Interviewer: A tyrosine sits among lysines, glutamates and leucines on a helical face of our target, an HI0074 family nucleotidyltransferase substrate binding protein from Bacteria candidate phyla. The binder is a nanobody, numbered sequentially along its chain.

Target: MDKTLELKLQEFQKAIDSLKEALQTQKNDLIRDSSIKRFEYSFELLWKTTKIYLSVVFGVDVFSPKECFRELRRNQKISDSDTEGLLKMADDRNEIIHTYNEKFADELYVKIKKEYYGLMELVLKIIKA

Starting nanobody: EVQLVESGGGVVQPGGSLRLSCAASGFTFNDYAMSWVRQAPGKGPEWVSSIFARIDLTLYADSVKGRFTISRDNSKNTLYLQMNSLRPEDTALYYCARDNGKFPVFGDLDYLDHSSQGTLVTVSS

The predicted pose of the binder on its target:
């Protein structure tokens, strides 16, 4: 495995493990906000790791999270449904910058726990394969 | 018409092992994450373990990590829980449950949409 990809995968794995720990903890306002912060960090590593993977394995350079996810789909690594979920995840990640209130935070926490964490684990497993 | 039927419970001495099975019918087993839950006498339900739908990825509660192993056989529509190094505090009614999608929502029982009736596991001298 390429050395740069290997190091980034280790960072991504640690970030997703940290998010997992927060999601396994009984919810309160502090856990919700911590989970969202850990989601932000994990999302950054998700798309940066995917970017390196696409460059190393397919020789394709991409420059945004959505380009990363669409290129995974183009190379048949993820389904249409998974791609749609990842694109919505990118939109929600961006919305943190523009809107952060208790209602948005509660709704985002549910999406992270129900779907986005699982999608991150799926992509991690695909890149490690 | 979703049905989950578990088996394999019983009485075992501390340090012993048991294997639970959960037969699923009435839905496309491969599309759903599955979980094991237990309820000790006089206590609320406690999430034990989950397994993802289409990938070999598993989650465990800290209290059982390293001792219990969740697995599934999609060709037989069957979920398993191998319980090793059993302790008296593992005594509980164990039941399997279906998550409402392909990803487990570990630690949050509100997202389990169907469950079995349960099989009693007793760990005692």
């Amino acid at each position: 495995m390429d050395k740069t990809l290997e190091l980034k995968l280790q960072e991504f794995q640690k970030a997703i493990d940290s998010l997992k720990e927060a999601l396994q903890t009984q919810k309160n306002d502090l856990i919700r906000d911590s989970s969202i912060k850990r989601f932000e960090y994990s999302f950054e590593l998700l798309w940066k790791t995917t970017k390196i993977y696409l460059s190393v394995v397919f020789g394709v350079d991409v420059f945004s999270p959505k380009e990363c996810f669409r290129e995974l789909r183009r190379n048949q690594k993820i389904s249409d449904s998974d791609t749609e979920g990842l694109l919505k995840m990118a939109d929600d990640r961006n919305e943190i910058i523009h809107t952060y209130n208790e209602k948005f935070a509660d709704e985002l926490y549910v999406k992270i726990k129900k779907e986005y964490y699982g999608l991150m684990e799926l992509v991690l497993k695909i890149i490690k394969a | 018409e979703v049905q989950l039927v578990e088996s394999g419970g019983g009485v075992v001495q501390p340090g012993g092992s048991l294997r639970l099975s959960c037969a699923a019918s009435g839905f496309t087993f491969n599309d759903y994450a599955m979980s094991w839950v237990r309820q000790a006498p006089g206590k609320g339900p406690e999430w034990v373990s989950s397994i993802f739908a289409r990938i070999d990825l598993t989650l465990y509660a800290d209290s059982v990590k390293g001792r219990f192993t969740i697995s599934r056989d999609n060709s037989k529509n069957t979920l398993y829980l191998q319980m090793n190094s059993l302790r008296p505090e593992d005594t509980a009614l164990y039941y399997c449950a279906r998550d409402n999608g392909k990803f487990p929502v570990f630690g949050d029982l509100d997202y389990l949409d169907h469950s079995s009736q349960g099989t009693l596991v007793t760990v005692s001298s």

How do they meet?

Designer: The binder's Phe106 lies against that tyrosine, target Tyr117, with binder Phe103 and Val105 on neighbouring patches. All structures and binding changes here are computed, not measured. Each step mutates the parent sequence, the best binder so far.

Interviewer: Which way does affinity move with tyrosine in place of Leu59, tryptophan in place of Phe103 and threonine in place of Val105?

Designer: Downward, by prediction. No reliable pose emerges. Phe103 rested on target Glu115, Gly118 and Leu119, where tryptophan may be too bulky, but any of the mutations could be responsible.

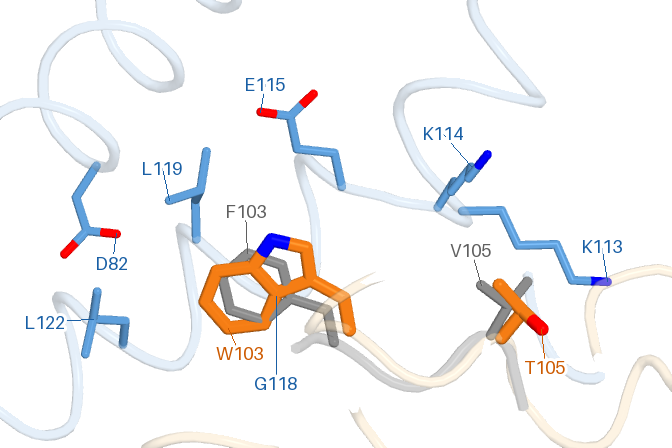
Tryptophan in place of Phe103 and threonine in place of Val105 near target Lys114 and Gly118, with old side chains gray, new ones orange and target residues blue. These views use one predicted model apiece and draw its polar contacts as dashes; the description keeps to bonds found in a majority of the models.

Interviewer: A colleague expects poorer binding with leucine in place of Phe52, glutamine in place of Ile55 and glutamate in place of Gly107. Do you?

Designer: Yes, predicted binding is far weaker, and the binder's placement becomes uncertain. Ile55 touched target Leu122, a greasy partner that polar glutamine may suit less well.

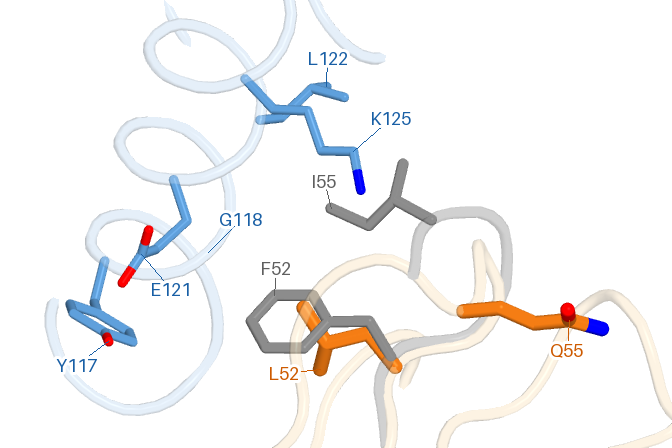
Glutamine in place of Ile55 and leucine in place of Phe52, overlaid on the parent's pose near target Tyr117 and Leu122.

Interviewer: Would serine in place of Asn100 make the complex more or less stable?

Designer: More stable, as modelled, so it joins the parent sequence. Asparagine only grazed target Lys114 and serine has no lasting contact, so the contacts don't explain the gain.

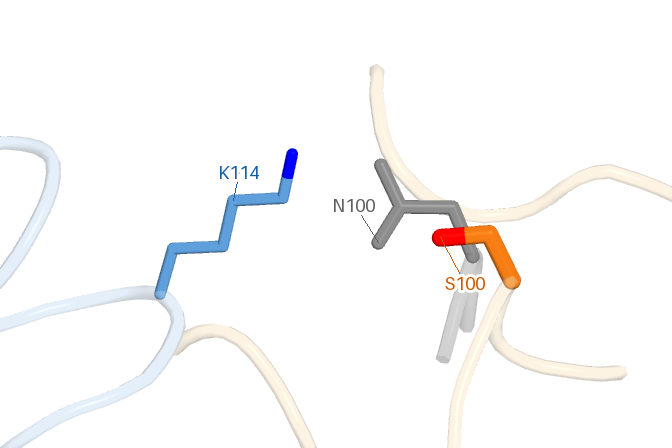
Serine in place of Asn100 near target Lys114.

Interviewer: Does binding strengthen with threonine in place of Ile55, tyrosine in place of Phe103 and alanine in place of Val105?

Designer: No, it is predicted to weaken. Thr55 only brushes target Leu122 and Lys125, and Ala105 only brushes target Lys113 and Lys114, where the larger originals sat snugly. Tyr103 loses target Glu115, and binder Lys102 loses its salt bridge to target Asp82.

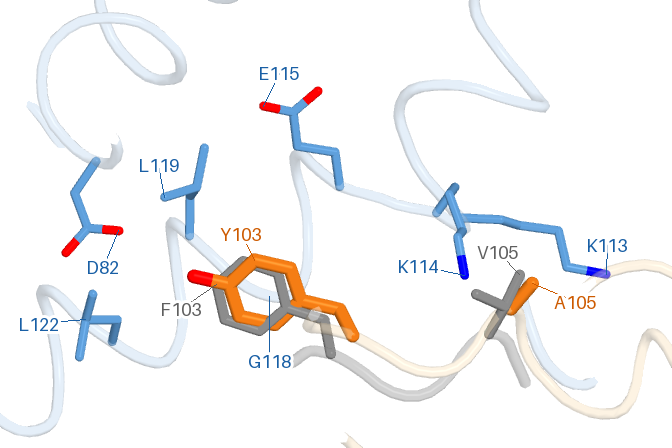
Tyrosine in place of Phe103 and alanine in place of Val105 near target Lys113, Lys114 and Leu119.

Interviewer: Where does affinity go with aspartate in place of Leu57 and glutamate in place of Val105?

Designer: Sharply down in the prediction, with no dependable pose. Leu57 lay against target Glu121, which might repel aspartate, while Val105's nonpolar contact is also at stake.

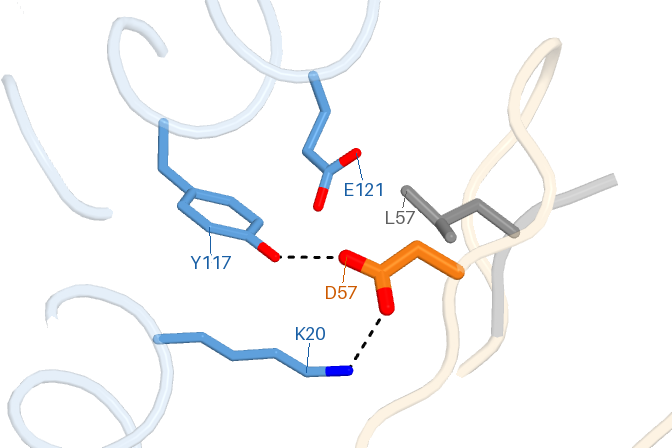
Aspartate in place of Leu57 near target Glu121.

Interviewer: My colleague suspects weaker binding with serine in place of Asn30, glycine in place of Phe52 and serine in place of Leu57. Is that so?

Designer: No, computed binding is comparable, and the parent sequence stays. Ser57 hydrogen-bonds to target Glu121, while Gly52 gives up light contact with target Tyr117 and Gly118; the effects may cancel. Binder position 30 has no steady partner either way.

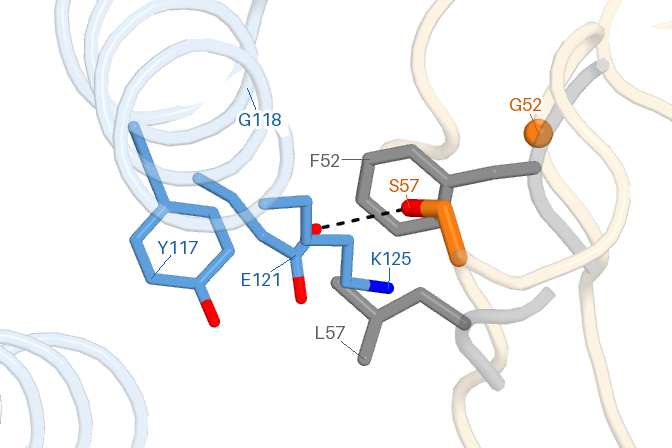
Serine in place of Leu57 and glycine in place of Phe52 near target Tyr117 and Glu121.

Interviewer: How stable is the complex with phenylalanine in place of Asp56, tyrosine in place of Phe103 and isoleucine in place of Phe106?

Designer: Less stable, as modelled. Ile106 keeps target Lys20, Leu23 and Tyr117 but misses Gln24 and Lys113, which the ring reached. Phe56 skims target Lys125 as aspartate did, and binder Ile55 loses that lysine. New contacts, including a hydrogen bond from Tyr103 to target Asp82, apparently don't compensate.

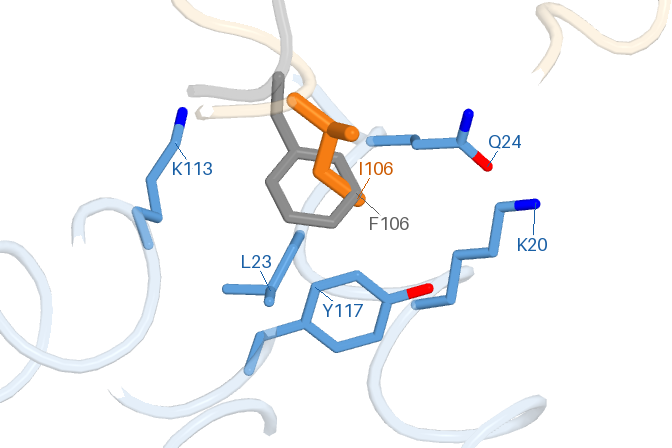
Isoleucine in place of Phe106 near target Leu23, Gln24 and Tyr117.

Interviewer: Do serine in place of Leu57 and lysine in place of Ser100 strengthen binding?

Designer: Yes, greatly, by prediction, and both carry forward. Ser57 lies against target Glu121 and adds a hydrogen bond that leucine cannot make. Binder Phe52 settles onto target Tyr117, Gly118 and Glu121. Position 100 still has no steady partner, though neither mutation can take sole credit.

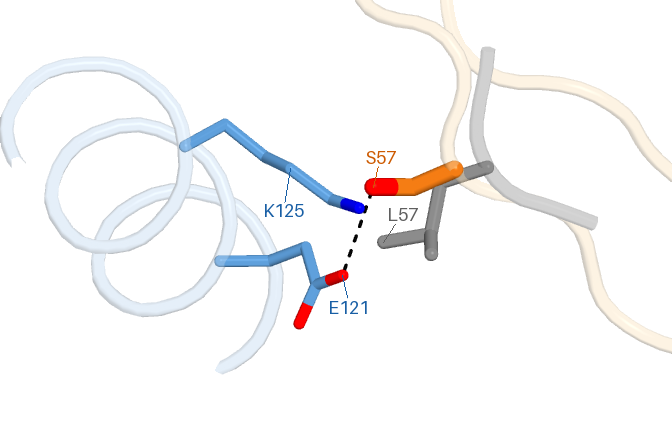
Serine in place of Leu57 near target Glu121 and Lys125.

Interviewer: Which direction does affinity take with tryptophan in place of Ile55 and glutamine in place of Leu59?

Designer: Steeply downward, as computed. Trp55 keeps target Leu122 and Lys125 but loses Glu121, and Gln59 hardly reaches target Lys20, where leucine rested. Binder Ser57 loosens, and binder Tyr60 loses its backbone hydrogen bond to target Gln24, suggesting this whole stretch shifts.

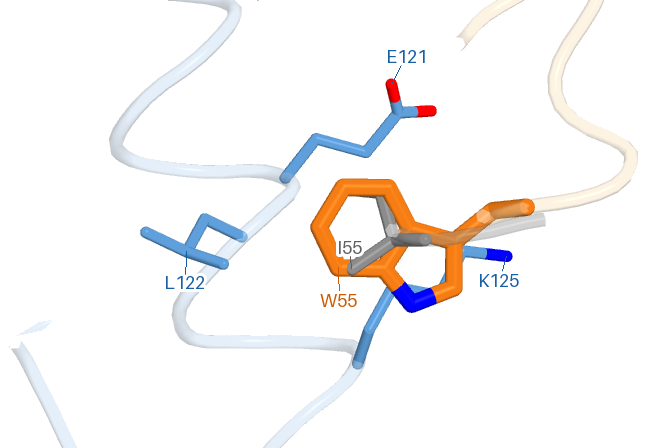
Tryptophan in place of Ile55 near target Glu121, Leu122 and Lys125.

Interviewer: My colleague thinks leucine in place of Phe106 weakens binding. Your opinion?

Designer: I agree; predicted binding is far weaker. Leucine keeps target Leu23, Gln24, Lys113 and Tyr117 but loses Lys20, and binder Ser57 no longer nestles against target Glu121. This lone mutation suggests that hydrophobicity is not enough, and that the patch needs a broad ring.

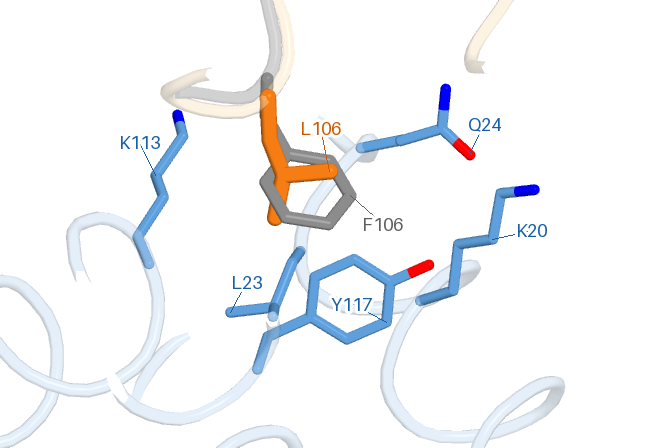
Leucine in place of Phe106 near target Lys20, Leu23 and Tyr117.

Interviewer: Would lysine in place of both Phe52 and Phe103 raise or lower the complex's stability?

Designer: Modelled stability falls greatly, with no trustworthy pose. Both rings covered target Gly118. Glycine leaves the helix surface open to flat side chains, and burying charges there is probably costly.

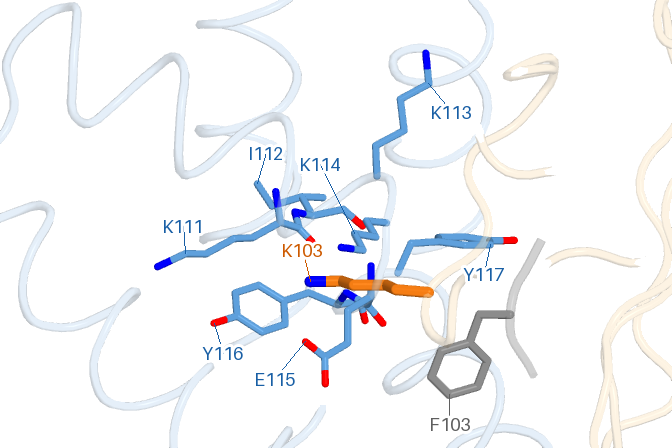
Lysine in place of Phe103, overlaid on the parent's pose near target Lys114 and Glu115.

Interviewer: Is binding stronger with serine in place of Asn30, glutamate in place of Lys102 and asparagine in place of Gly107?

Designer: Yes, it is predicted to be, and all three enter the parent sequence. Glu102 trades a salt bridge with target Asp82 for a nearby like charge, normally a penalty. However, binder Arg54 now pairs with that aspartate and leans on target Leu122, while Asn107 hydrogen-bonds to target Lys113, where glycine offered nothing. Those gains may outweigh the repulsion. Position 30 remains unengaged.

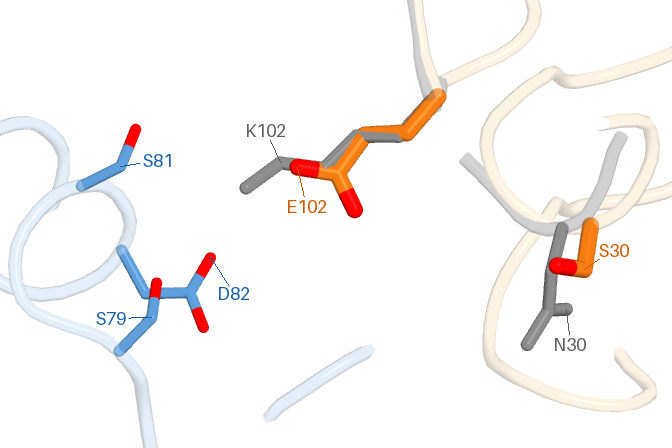
Glutamate in place of Lys102 and serine in place of Asn30, with target Ser81 and Asp82.

Interviewer: How does affinity shift with leucine in place of Ser57 and tyrosine in place of Phe103?

Designer: Far downward, by prediction, leaving the pose unresolved. Leucine cannot keep the hydrogen bond to target Glu121, and tyrosine's hydroxyl may disturb the ring's fit near target Leu119.

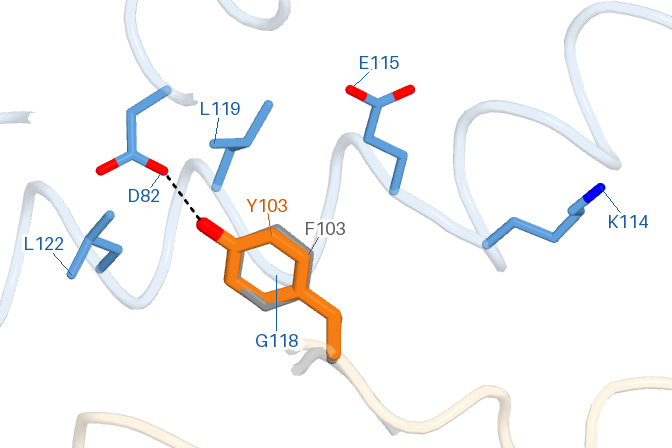
Tyrosine in place of Phe103 near target Glu115, Gly118 and Leu119.

Interviewer: Is binding poorer, as my colleague believes, with tyrosine in place of Phe52 and leucine in place of Phe106?

Designer: Yes, much poorer as computed, with no convincing pose. Leu106 was already damaging alone, so we cannot tell whether Tyr52 is tolerated beside target Gly118.

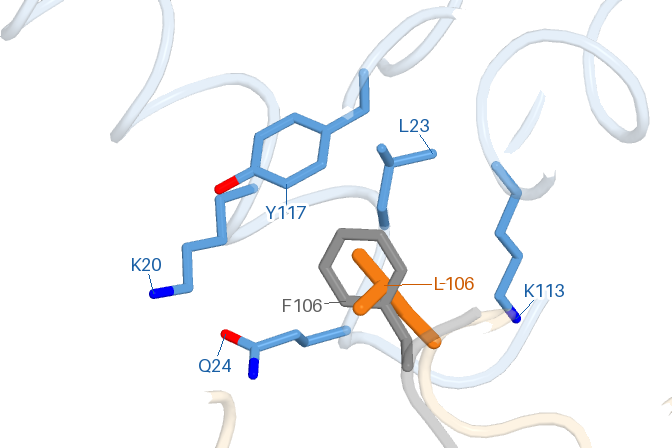
Leucine in place of Phe106 near target Gln24, Lys113 and Tyr117.

Interviewer: Would the complex be more or less stable with lysine in place of Arg54, threonine in place of Leu59 and valine in place of Phe103?

Designer: Far less stable, the prediction says, and its geometry is uncertain. The originals met target Asp82, Lys20 and Leu119, respectively. Each replacement is shorter and may fall short of its partner.

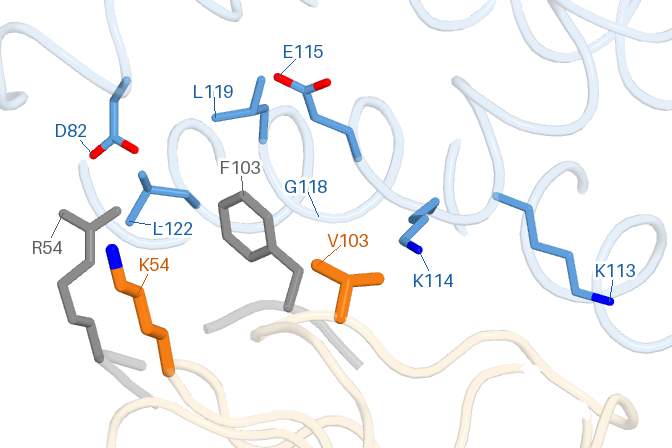
Valine in place of Phe103 and lysine in place of Arg54 near target Asp82, Leu119 and Leu122.

Interviewer: Do isoleucine in place of Val105 and phenylalanine in place of Tyr111 strengthen binding?

Designer: No, expected binding is much weaker. Ile105 retains valine's contacts with target Lys113 and Lys114, but Phe111 loses tyrosine's hold on the latter. The missing hydroxyl may matter, though isoleucine's extra bulk could too.

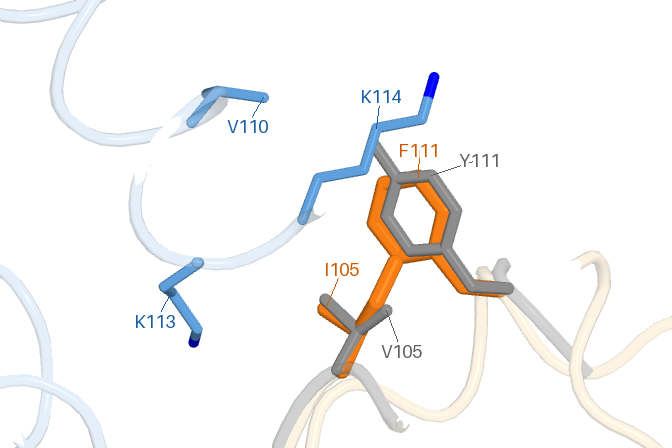
Isoleucine in place of Val105 and phenylalanine in place of Tyr111 near target Lys113 and Lys114.

Interviewer: Which way does affinity go with proline in place of Glu102, tyrosine in place of Phe103 and valine in place of Leu109?

Designer: Predicted affinity drops sharply. Proline removes the like charge near target Asp82, and Tyr103 hydrogen-bonds to that aspartate but leaves target Glu115. Binder Phe52, Arg54 and Leu59 lose target Tyr117, Leu122 and Lys20, respectively, perhaps because the loop changes shape. Position 109 has no steady contact before or after.

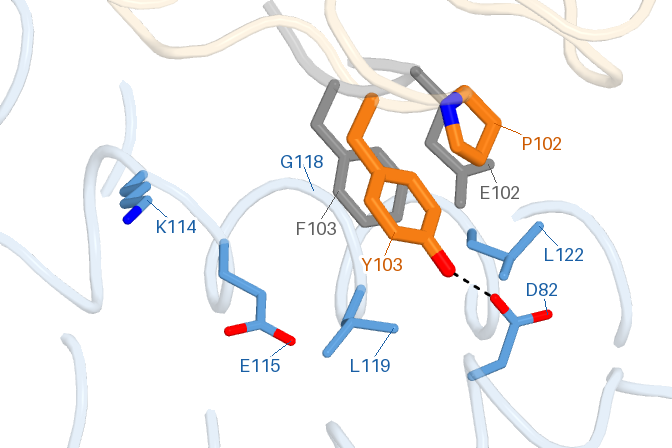
Tyrosine in place of Phe103 and proline in place of Glu102 near target Asp82 and Glu115.

Interviewer: Which design ranks best overall?

Designer: The one carrying Ser30, Ser57, Lys100, Glu102 and Asn107. It is predicted to bind far better than the start, with a confidently modelled interface.

Its sequence: EVQLVESGGGVVQPGGSLRLSCAASGFTFSDYAMSWVRQAPGKGPEWVSSIFARIDSTLYADSVKGRFTISRDNSKNTLYLQMNSLRPEDTALYYCARDKGEFPVFNDLDYLDHSSQGTLVTVSS

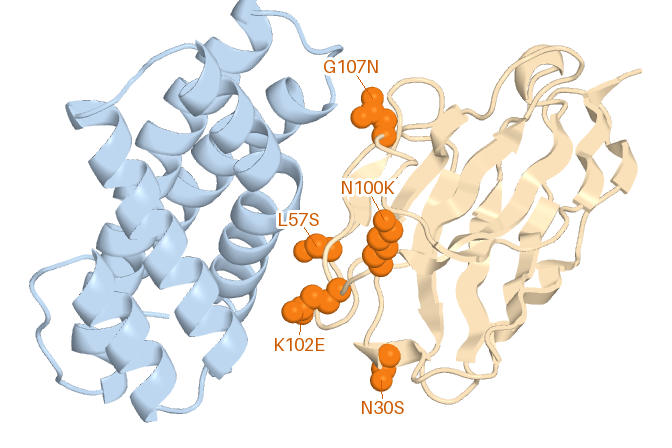
The whole final complex, target pale blue and binder pale orange, with side chains that differ from the start as orange spheres.

Interviewer: What does this target want from a binder?

Designer: The predictions favor phenylalanine at binder position 106, spanning target Lys20, Leu23 and Tyr117, and at binder positions 52 and 103, over target Gly118. Around them, binder Ile55, Leu59, Val105 and Tyr111 lie along target lysines, presumably against their hydrocarbon stems. Polar partners complete the interface: binder Ser57 with target Glu121, binder Asn107 with target Lys113, and salt bridges from binder Arg54 and Asp56 to target Asp82 and Lys125.

The clearest thing to avoid is a smaller aliphatic side chain in place of Phe106. Every variant replacing binder Phe103, Ile55, Leu59 or Val105 also fares worse in prediction, although those mutations always come with others.